Nanobody substitutions against a bacterial iron-sulfur cluster assembly protein

Target, the iron-sulfur cluster assembly protein: MSESISREEVLETLKKVRHPEIARTLVELGMIRDVEVDGGTVTVTMALPFPTVPIQDYLAQIVIDAVSESSDELKVKVEFVEMTPEEKANFFKMAREGWIGPI

Starting nanobody, numbered sequentially along its chain: QVQLVESGGGLVQAGGSLRLSCAASGSSGIISTMGWYRQAPGKERELVAAIGINYGIIYYADSVKGRFTISRDNAKNTVYLQMNSLKPEDTAVYYCAASLYFEREVYWGQGTQVTVSS

Predicted structure:
Amino acid sequence: MSESISREEVLETLKKVRHPEIARTLVELGMIRDVEVDGGTVTVTMALPFPTVPIQDYLAQIVIDAVSESSDELKVKVEFVEMTPEEKANFFKMAREGWIGPI
Amino acid sequence: QVQLVESGGGLVQAGGSLRLSCAASGSSGIISTMGWYRQAPGKERELVAAIGINYGIIYYADSVKGRFTISRDNAKNTVYLQMNSLKPEDTAVYYCAASLYFEREVYWGQGTQVTVSS
């Protein structure tokens, strides 16, 4: 119960989570904006290049699964925000380079 | 199951333009990529252009770069291929293709003939 899960430990875990369509991690893509740890609750704020994307629930689930591997007791929430123009530019540069598509 | 309906093919003189459309319907799955392949008689089907539905990332074959433009209307699950500066070498049956997340199968339209006369 009293084991602290640090923000930094969660971030290290998230550095390993890969995007399903782009040969990059979510962190490399700038898709992890913030992590808050409050007791047994971890809130991950993800940044998207648009207000919404079709697979955002799947993206949330792979983040939740990754963070939950460290403890069954954690409650993990994902929230979404839109990227800034600079973040979008960096995202699209990497996404074009690493796109697993086309068909 | 996804159904793909193509339109816009036809006969055009070299230097002309055509616009192909492909509307997707039927499946409750999430489409990941849509695009266009073409096949000329006696040749293998080749990828012409594709667009990722989440982020709008685009691929073009080298042979069509600068002449063809792929675009999408996410509200209608429809992609378009604007084909400009057409050459006789572009003559082929053009097939719309789509893939869904977590499925290995690529879904195909019936094909639409594009014929470019010299």

All structures and effects on binding described here are computed, not measured.

1. Problem: What does Y101D, in the nanobody's CDR3, do to the complex? Solution: It is predicted to destabilize it. In the starting sequence, Y101 hydrogen-bonds to target E21 and packs against both E21 and I55. The variant has no reliable pose. Aspartate probably suits this site poorly because it removes the ring and brings a negative charge near a glutamate.

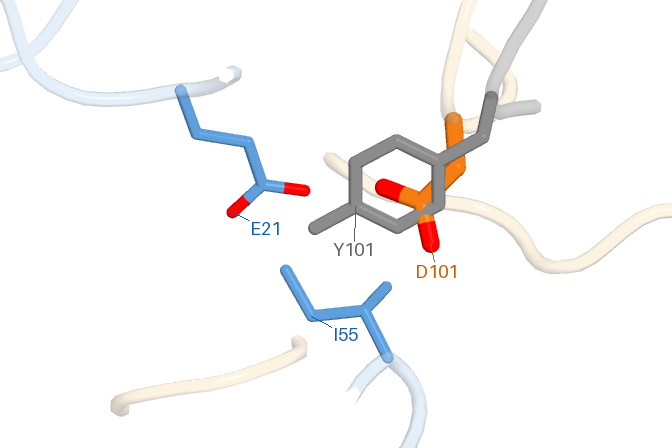
Y101D beside target E21 and I55, with the old side chain in gray, the new one in orange and target residues in blue. Here and below, any dashes link polar atoms that lie close in one sampled model; a bond that most other predictions lack is treated as absent in the text.

2. Problem: How does Y101S fare at the same position? Solution: It is predicted to destabilize the complex greatly, and its binding mode is uncertain. Serine keeps a hydroxyl but is probably too short to reach target E21 or cover I55 as tyrosine does. Since serine is neutral, charge cannot be the whole difficulty here.

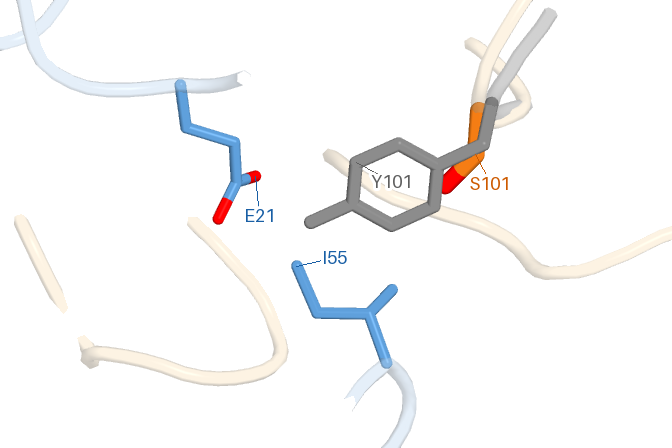
Y101S laid onto the parent's pose, with target E21 and I55.

3. Problem: What follows from N54E in CDR2? Solution: Strong destabilization is predicted. Nanobody N54 hydrogen-bonds to target E21 and the backbone of I55, while resting against P54 and I55. With glutamate, no dependable pose emerges. The longer side chain cannot donate hydrogen bonds as the amide can, and it may repel E21.

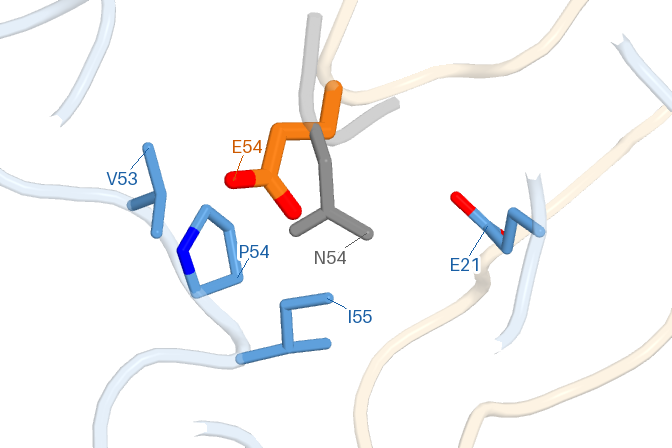
N54E with target E21, V53, P54 and I55.

4. Problem: What is the effect of G52F, also in CDR2? Solution: The substitution is predicted to destabilize the complex severely. Nanobody G52 only grazes target W99, and the phenylalanine variant cannot be placed with confidence. A light contact need not mean spare room: glycine may be what lets the tryptophan approach the nanobody's backbone.

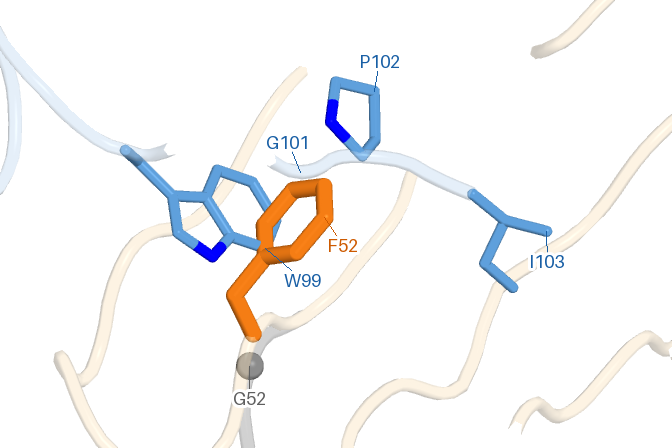
G52F laid onto the parent's pose, with target W99, G101, P102 and I103.

5. Problem: How does the complex respond to I30L in CDR1? Solution: This variant is predicted to stabilize it and becomes the parent sequence. The original isoleucine packs against target P54 and I55, whereas leucine just brushes I55. The side chain stays hydrophobic and only its branch point moves, and the reduced contact does not explain the gain.

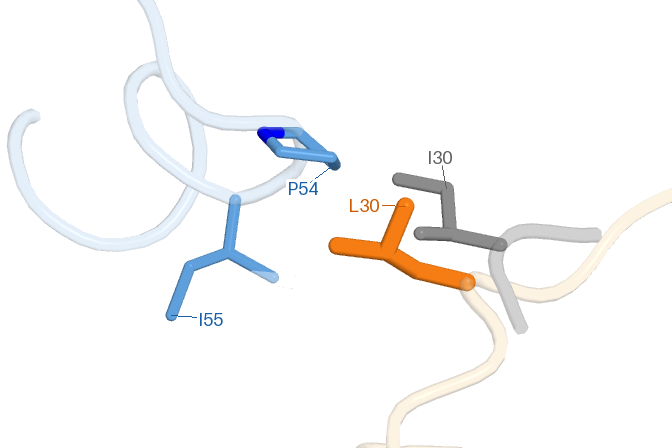
I30L with target P54 and I55.

6. Problem: What does F102L do in CDR3? Solution: It is predicted to stabilize the complex and joins I30L in the parent sequence. Leucine lies against target Y58 just as phenylalanine does, so this contact does not require a ring. Around target E21, nanobody S32 gains a hydrogen bond, Y101 loses one, and Y55 loses a packing contact. The smaller side chain may let the loops settle differently, though no single contact clearly accounts for the benefit.

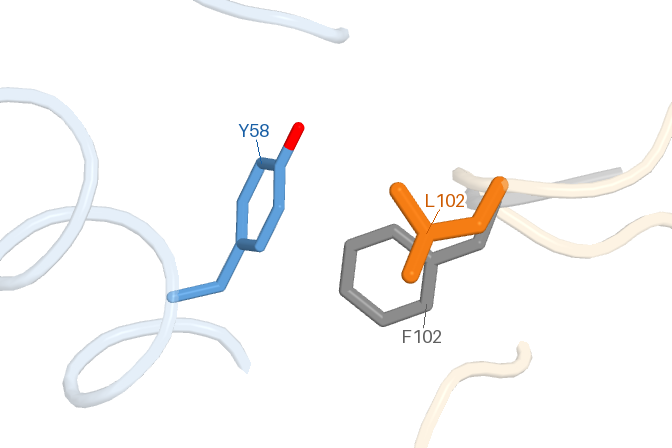
F102L with target Y58.

7. Problem: How does A50L in CDR2 compare with the parent sequence? Solution: It is predicted to destabilize the complex. Nanobody A50 makes only glancing contact with target W99 and P102. In the variant, the nanobody docks differently, and leucine meets target D57 and Y58 instead. The added bulk probably does not fit beside the target's C-terminal tail in the original arrangement.

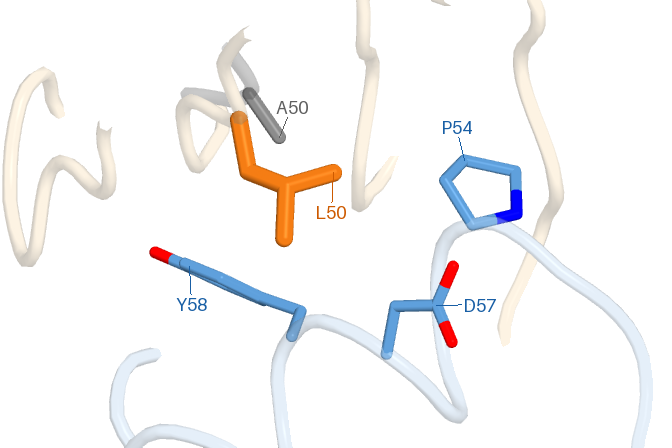
A50L with target P54, D57 and Y58, the parent laid onto the variant's pose.

8. Problem: What happens with Y101F in CDR3? Solution: The complex is predicted to be greatly destabilized. In the parent sequence, nanobody Y101 packs against target E21 and I55. The variant adopts another pose, with phenylalanine against target A95 and W99. The hydroxyl therefore seems important, although its hydrogen bond to E21 is already absent in this parent, so the contacts leave the reason open.

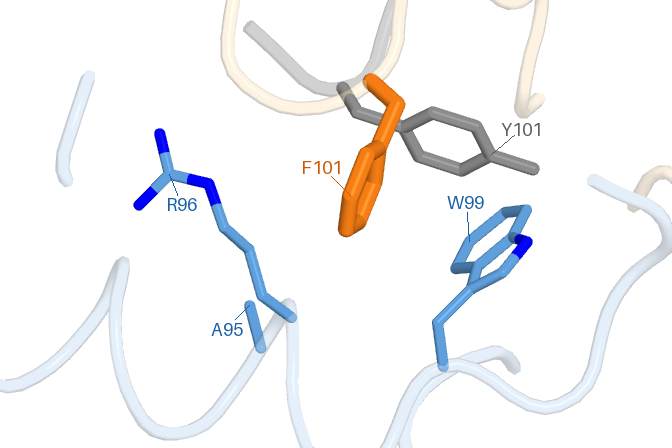
Y101F with target A95, R96 and W99, the parent laid onto the variant's pose.

9. Problem: And what of Y101Q? Solution: This substitution is predicted to destabilize the complex sharply. Glutamine can form hydrogen bonds but has no ring to lay against target E21 and I55, and no trustworthy pose results. Together with aspartate, serine and phenylalanine, it suggests that the position needs both the ring and the polar tip of tyrosine.

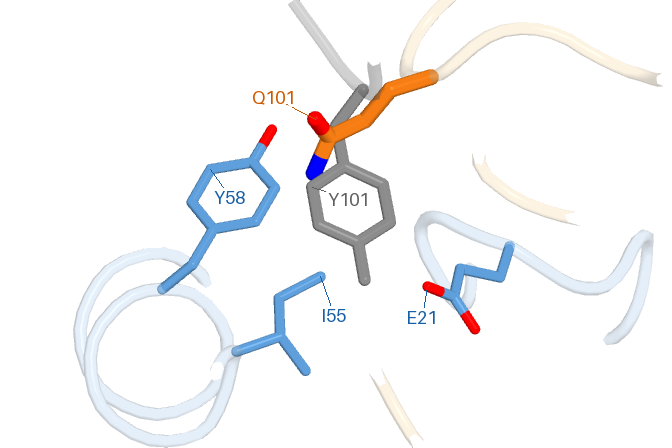
Y101Q with target E21, I55 and Y58.

10. Problem: What does S32K in CDR1 do? Solution: Destabilization is predicted. Nanobody S32 hydrogen-bonds to target E21, while lysine only packs against it despite the opposite charge. Nanobody N54 also loses its bond to E21. Y101 regains its own bond and touches target P20, and L30 reaches target Y58, but these additions evidently do not compensate. Lysine may be too long for the polar arrangement around the glutamate.

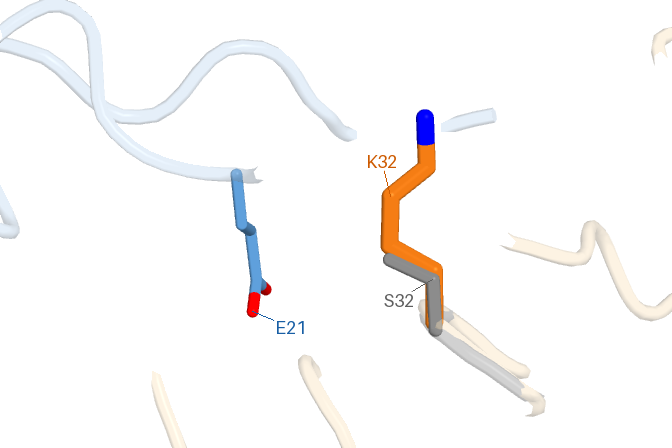
S32K with target E21.

11. Problem: How does A98F in CDR3 affect the complex? Solution: It is predicted to destabilize it. Nanobody A98 lightly touches target I103, but phenylalanine finds no lasting contact with the target. Nanobody A50 gains packing against target P102, while S32 loses its hydrogen bond to target E21. The ring probably disturbs its neighbors without adding useful surface.

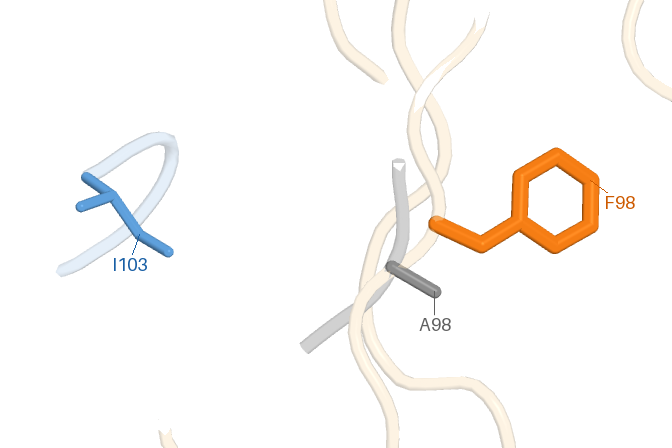
A98F with target I103.

12. Problem: What is the result of Y55D in CDR2? Solution: A large destabilization is predicted. Nanobody Y55 hydrogen-bonds to target H19 and nestles among H19, I22, P49, V53 and F91. The aspartate variant has no well-defined pose. A short, charged side chain is unlikely to fill this largely hydrophobic pocket, and burying it would carry a cost.

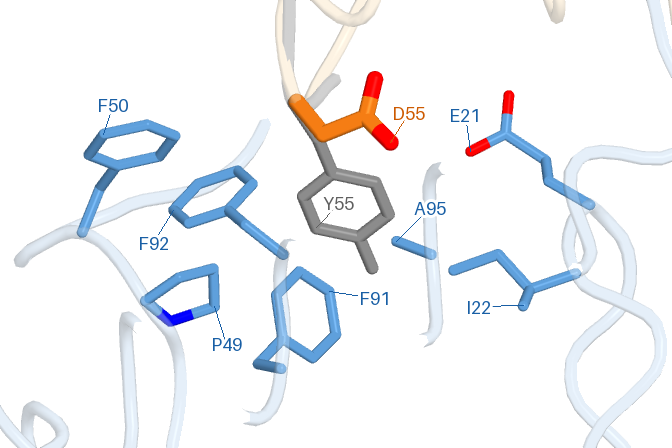
Y55D laid onto the parent's pose, with target E21, I22, P49, F50, F91, F92 and A95.

13. Problem: How does G35M, at the end of CDR1, fare? Solution: It is predicted to destabilize the complex heavily. Nanobody G35 just skims I103, the target's last residue, and with methionine the pose becomes unreliable. The new side chain may occupy space that I103 or neighboring nanobody residues need.

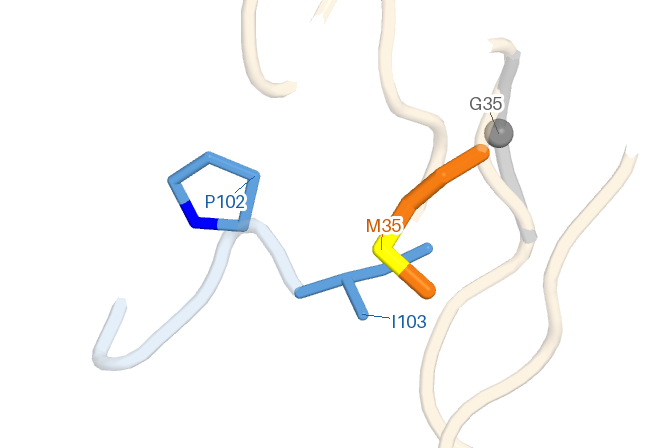
G35M laid onto the parent's pose, with target P102 and I103.

14. Problem: What does T33Q in CDR1 do to the complex? Solution: It is predicted to stabilize it, and the substitution enters the parent sequence. Threonine packs against target W99 and I103. Glutamine keeps both contacts, adds P102, and hydrogen-bonds to the backbone of I100 and I103. Nanobody A50 now packs against I103 too. The longer side chain and its amide appear to secure the target's tail through backbone groups that threonine leaves unpaired with the nanobody.

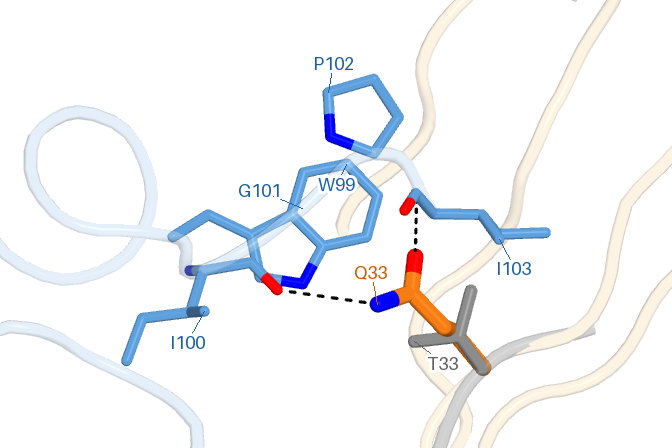
T33Q with target W99, I100, G101, P102 and I103.

15. Problem: What comes of A50K in CDR2? Solution: The complex is predicted to be strongly destabilized. Lysine keeps alanine's contact with target I103 and adds a hydrogen bond to its backbone. Nanobody Q33 loses its own bond to I103 and gains one to target W99. Nanobody I57 and S99 pick up target F92 and P102, respectively, while L47 loses P102 and Y55 loses I22. New contacts do not guarantee a better fit: as with leucine, a larger residue here seems to upset the seating of the tail.

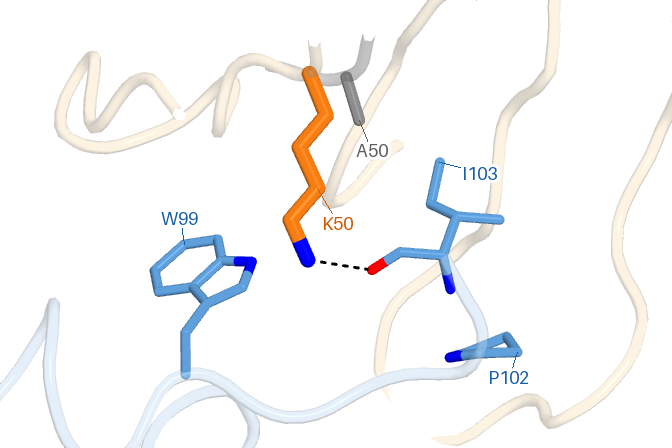
A50K with target W99, P102 and I103.

16. Problem: What is the effect of I58T in CDR2? Solution: The variant is predicted to stabilize the complex and becomes the parent sequence. Both isoleucine and threonine make only marginal contact with target W99, so the contacts do not explain the result. A smaller, more polar residue may simply suit this edge of the interface.

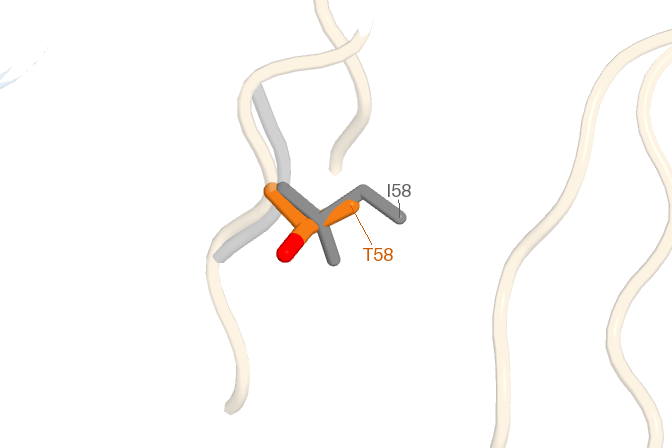
I58T, with no target residue close enough to be drawn.

17. Problem: How does G35V in CDR1 compare with the parent sequence? Solution: It is predicted to destabilize the complex greatly. Glycine's faint contact with target I103 gives way to no consistent contact for valine. Nanobody A50 loses its packing against I103, and S32 its hydrogen bond to target E21, although Y101 gains packing against E21. With methionine also disfavored, this position seems to have little room for a side chain.

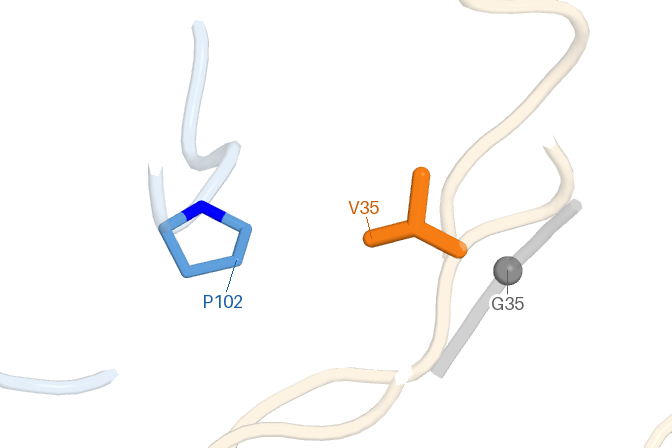
G35V with target P102, the parent laid onto the variant's pose.

18. Problem: What does Q33L do in CDR1? Solution: A severe destabilization is predicted. Nanobody Q33 packs against target W99, P102 and I103 and bonds to the backbone of I100 and I103, whereas the leucine variant yields no credible pose. Leucine is similar in size but cannot make those bonds. This suggests that polarity, which threonine also offers, matters here alongside reach.

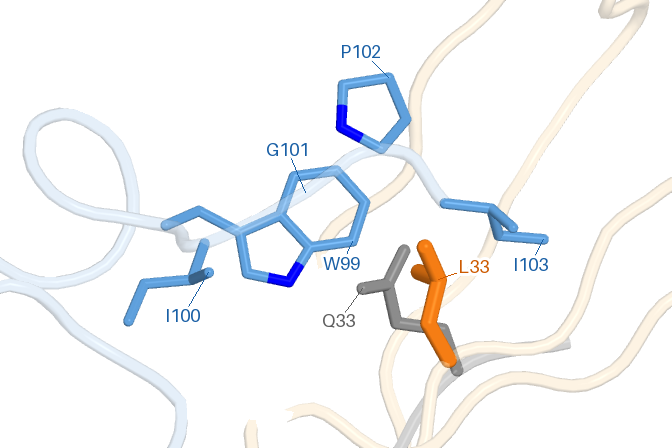
Q33L laid onto the parent's pose, with target W99, I100, G101, P102 and I103.

The best design overall carries I30L+T33Q+I58T+F102L. Together these substitutions are predicted to stabilize the complex greatly relative to the start, and the interface is modelled with confidence.

Final nanobody: QVQLVESGGGLVQAGGSLRLSCAASGSSGLISQMGWYRQAPGKERELVAAIGINYGITYYADSVKGRFTISRDNAKNTVYLQMNSLKPEDTAVYYCAASLYLEREVYWGQGTQVTVSS

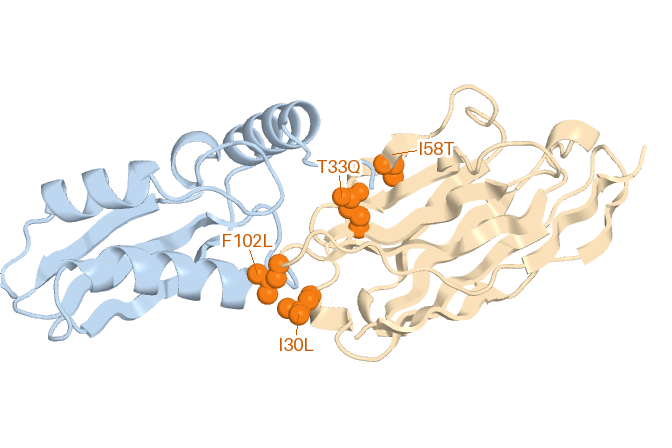
The whole final complex, with the target in pale blue, the nanobody in pale orange and the side chains that differ from the start as orange spheres.

What does this target want from a binder? Along its tail, from W99 to I103, the predictions favor a polar side chain long enough to reach the backbone, as glutamine is at nanobody position 33. Nanobody Y37, L47, A50, Y59 and V106 supply the surrounding packing, and I57 covers target A95, R96 and W99. Only A50 among these is varied. The predictions favor keeping the nearby nanobody positions small, with glycine at 35 and 52 and alanine at 50 and 98.

In the pocket formed by target H19, I22, P49, V53 and F91, they favor tyrosine over aspartate at nanobody position 55. Around target E21, P54 and I55, they favor short, neutral hydrogen-bonding residues, serine at 32 and asparagine at 54. Tyrosine is preferred at nanobody position 101, where it lies against target I55 and Y58 in the final design, beside leucine at 102. Leucine at 30 and threonine at 58 are also favored, for reasons the contacts do not reveal.

The predictions argue against acidic side chains near target E21 or in the hydrophobic pocket, lysine at nanobody position 32 or 50, and leucine in place of the amide at 33. They also consistently disfavor added bulk at the small nanobody residues that face the target's tail, even where a light contact seems to leave room.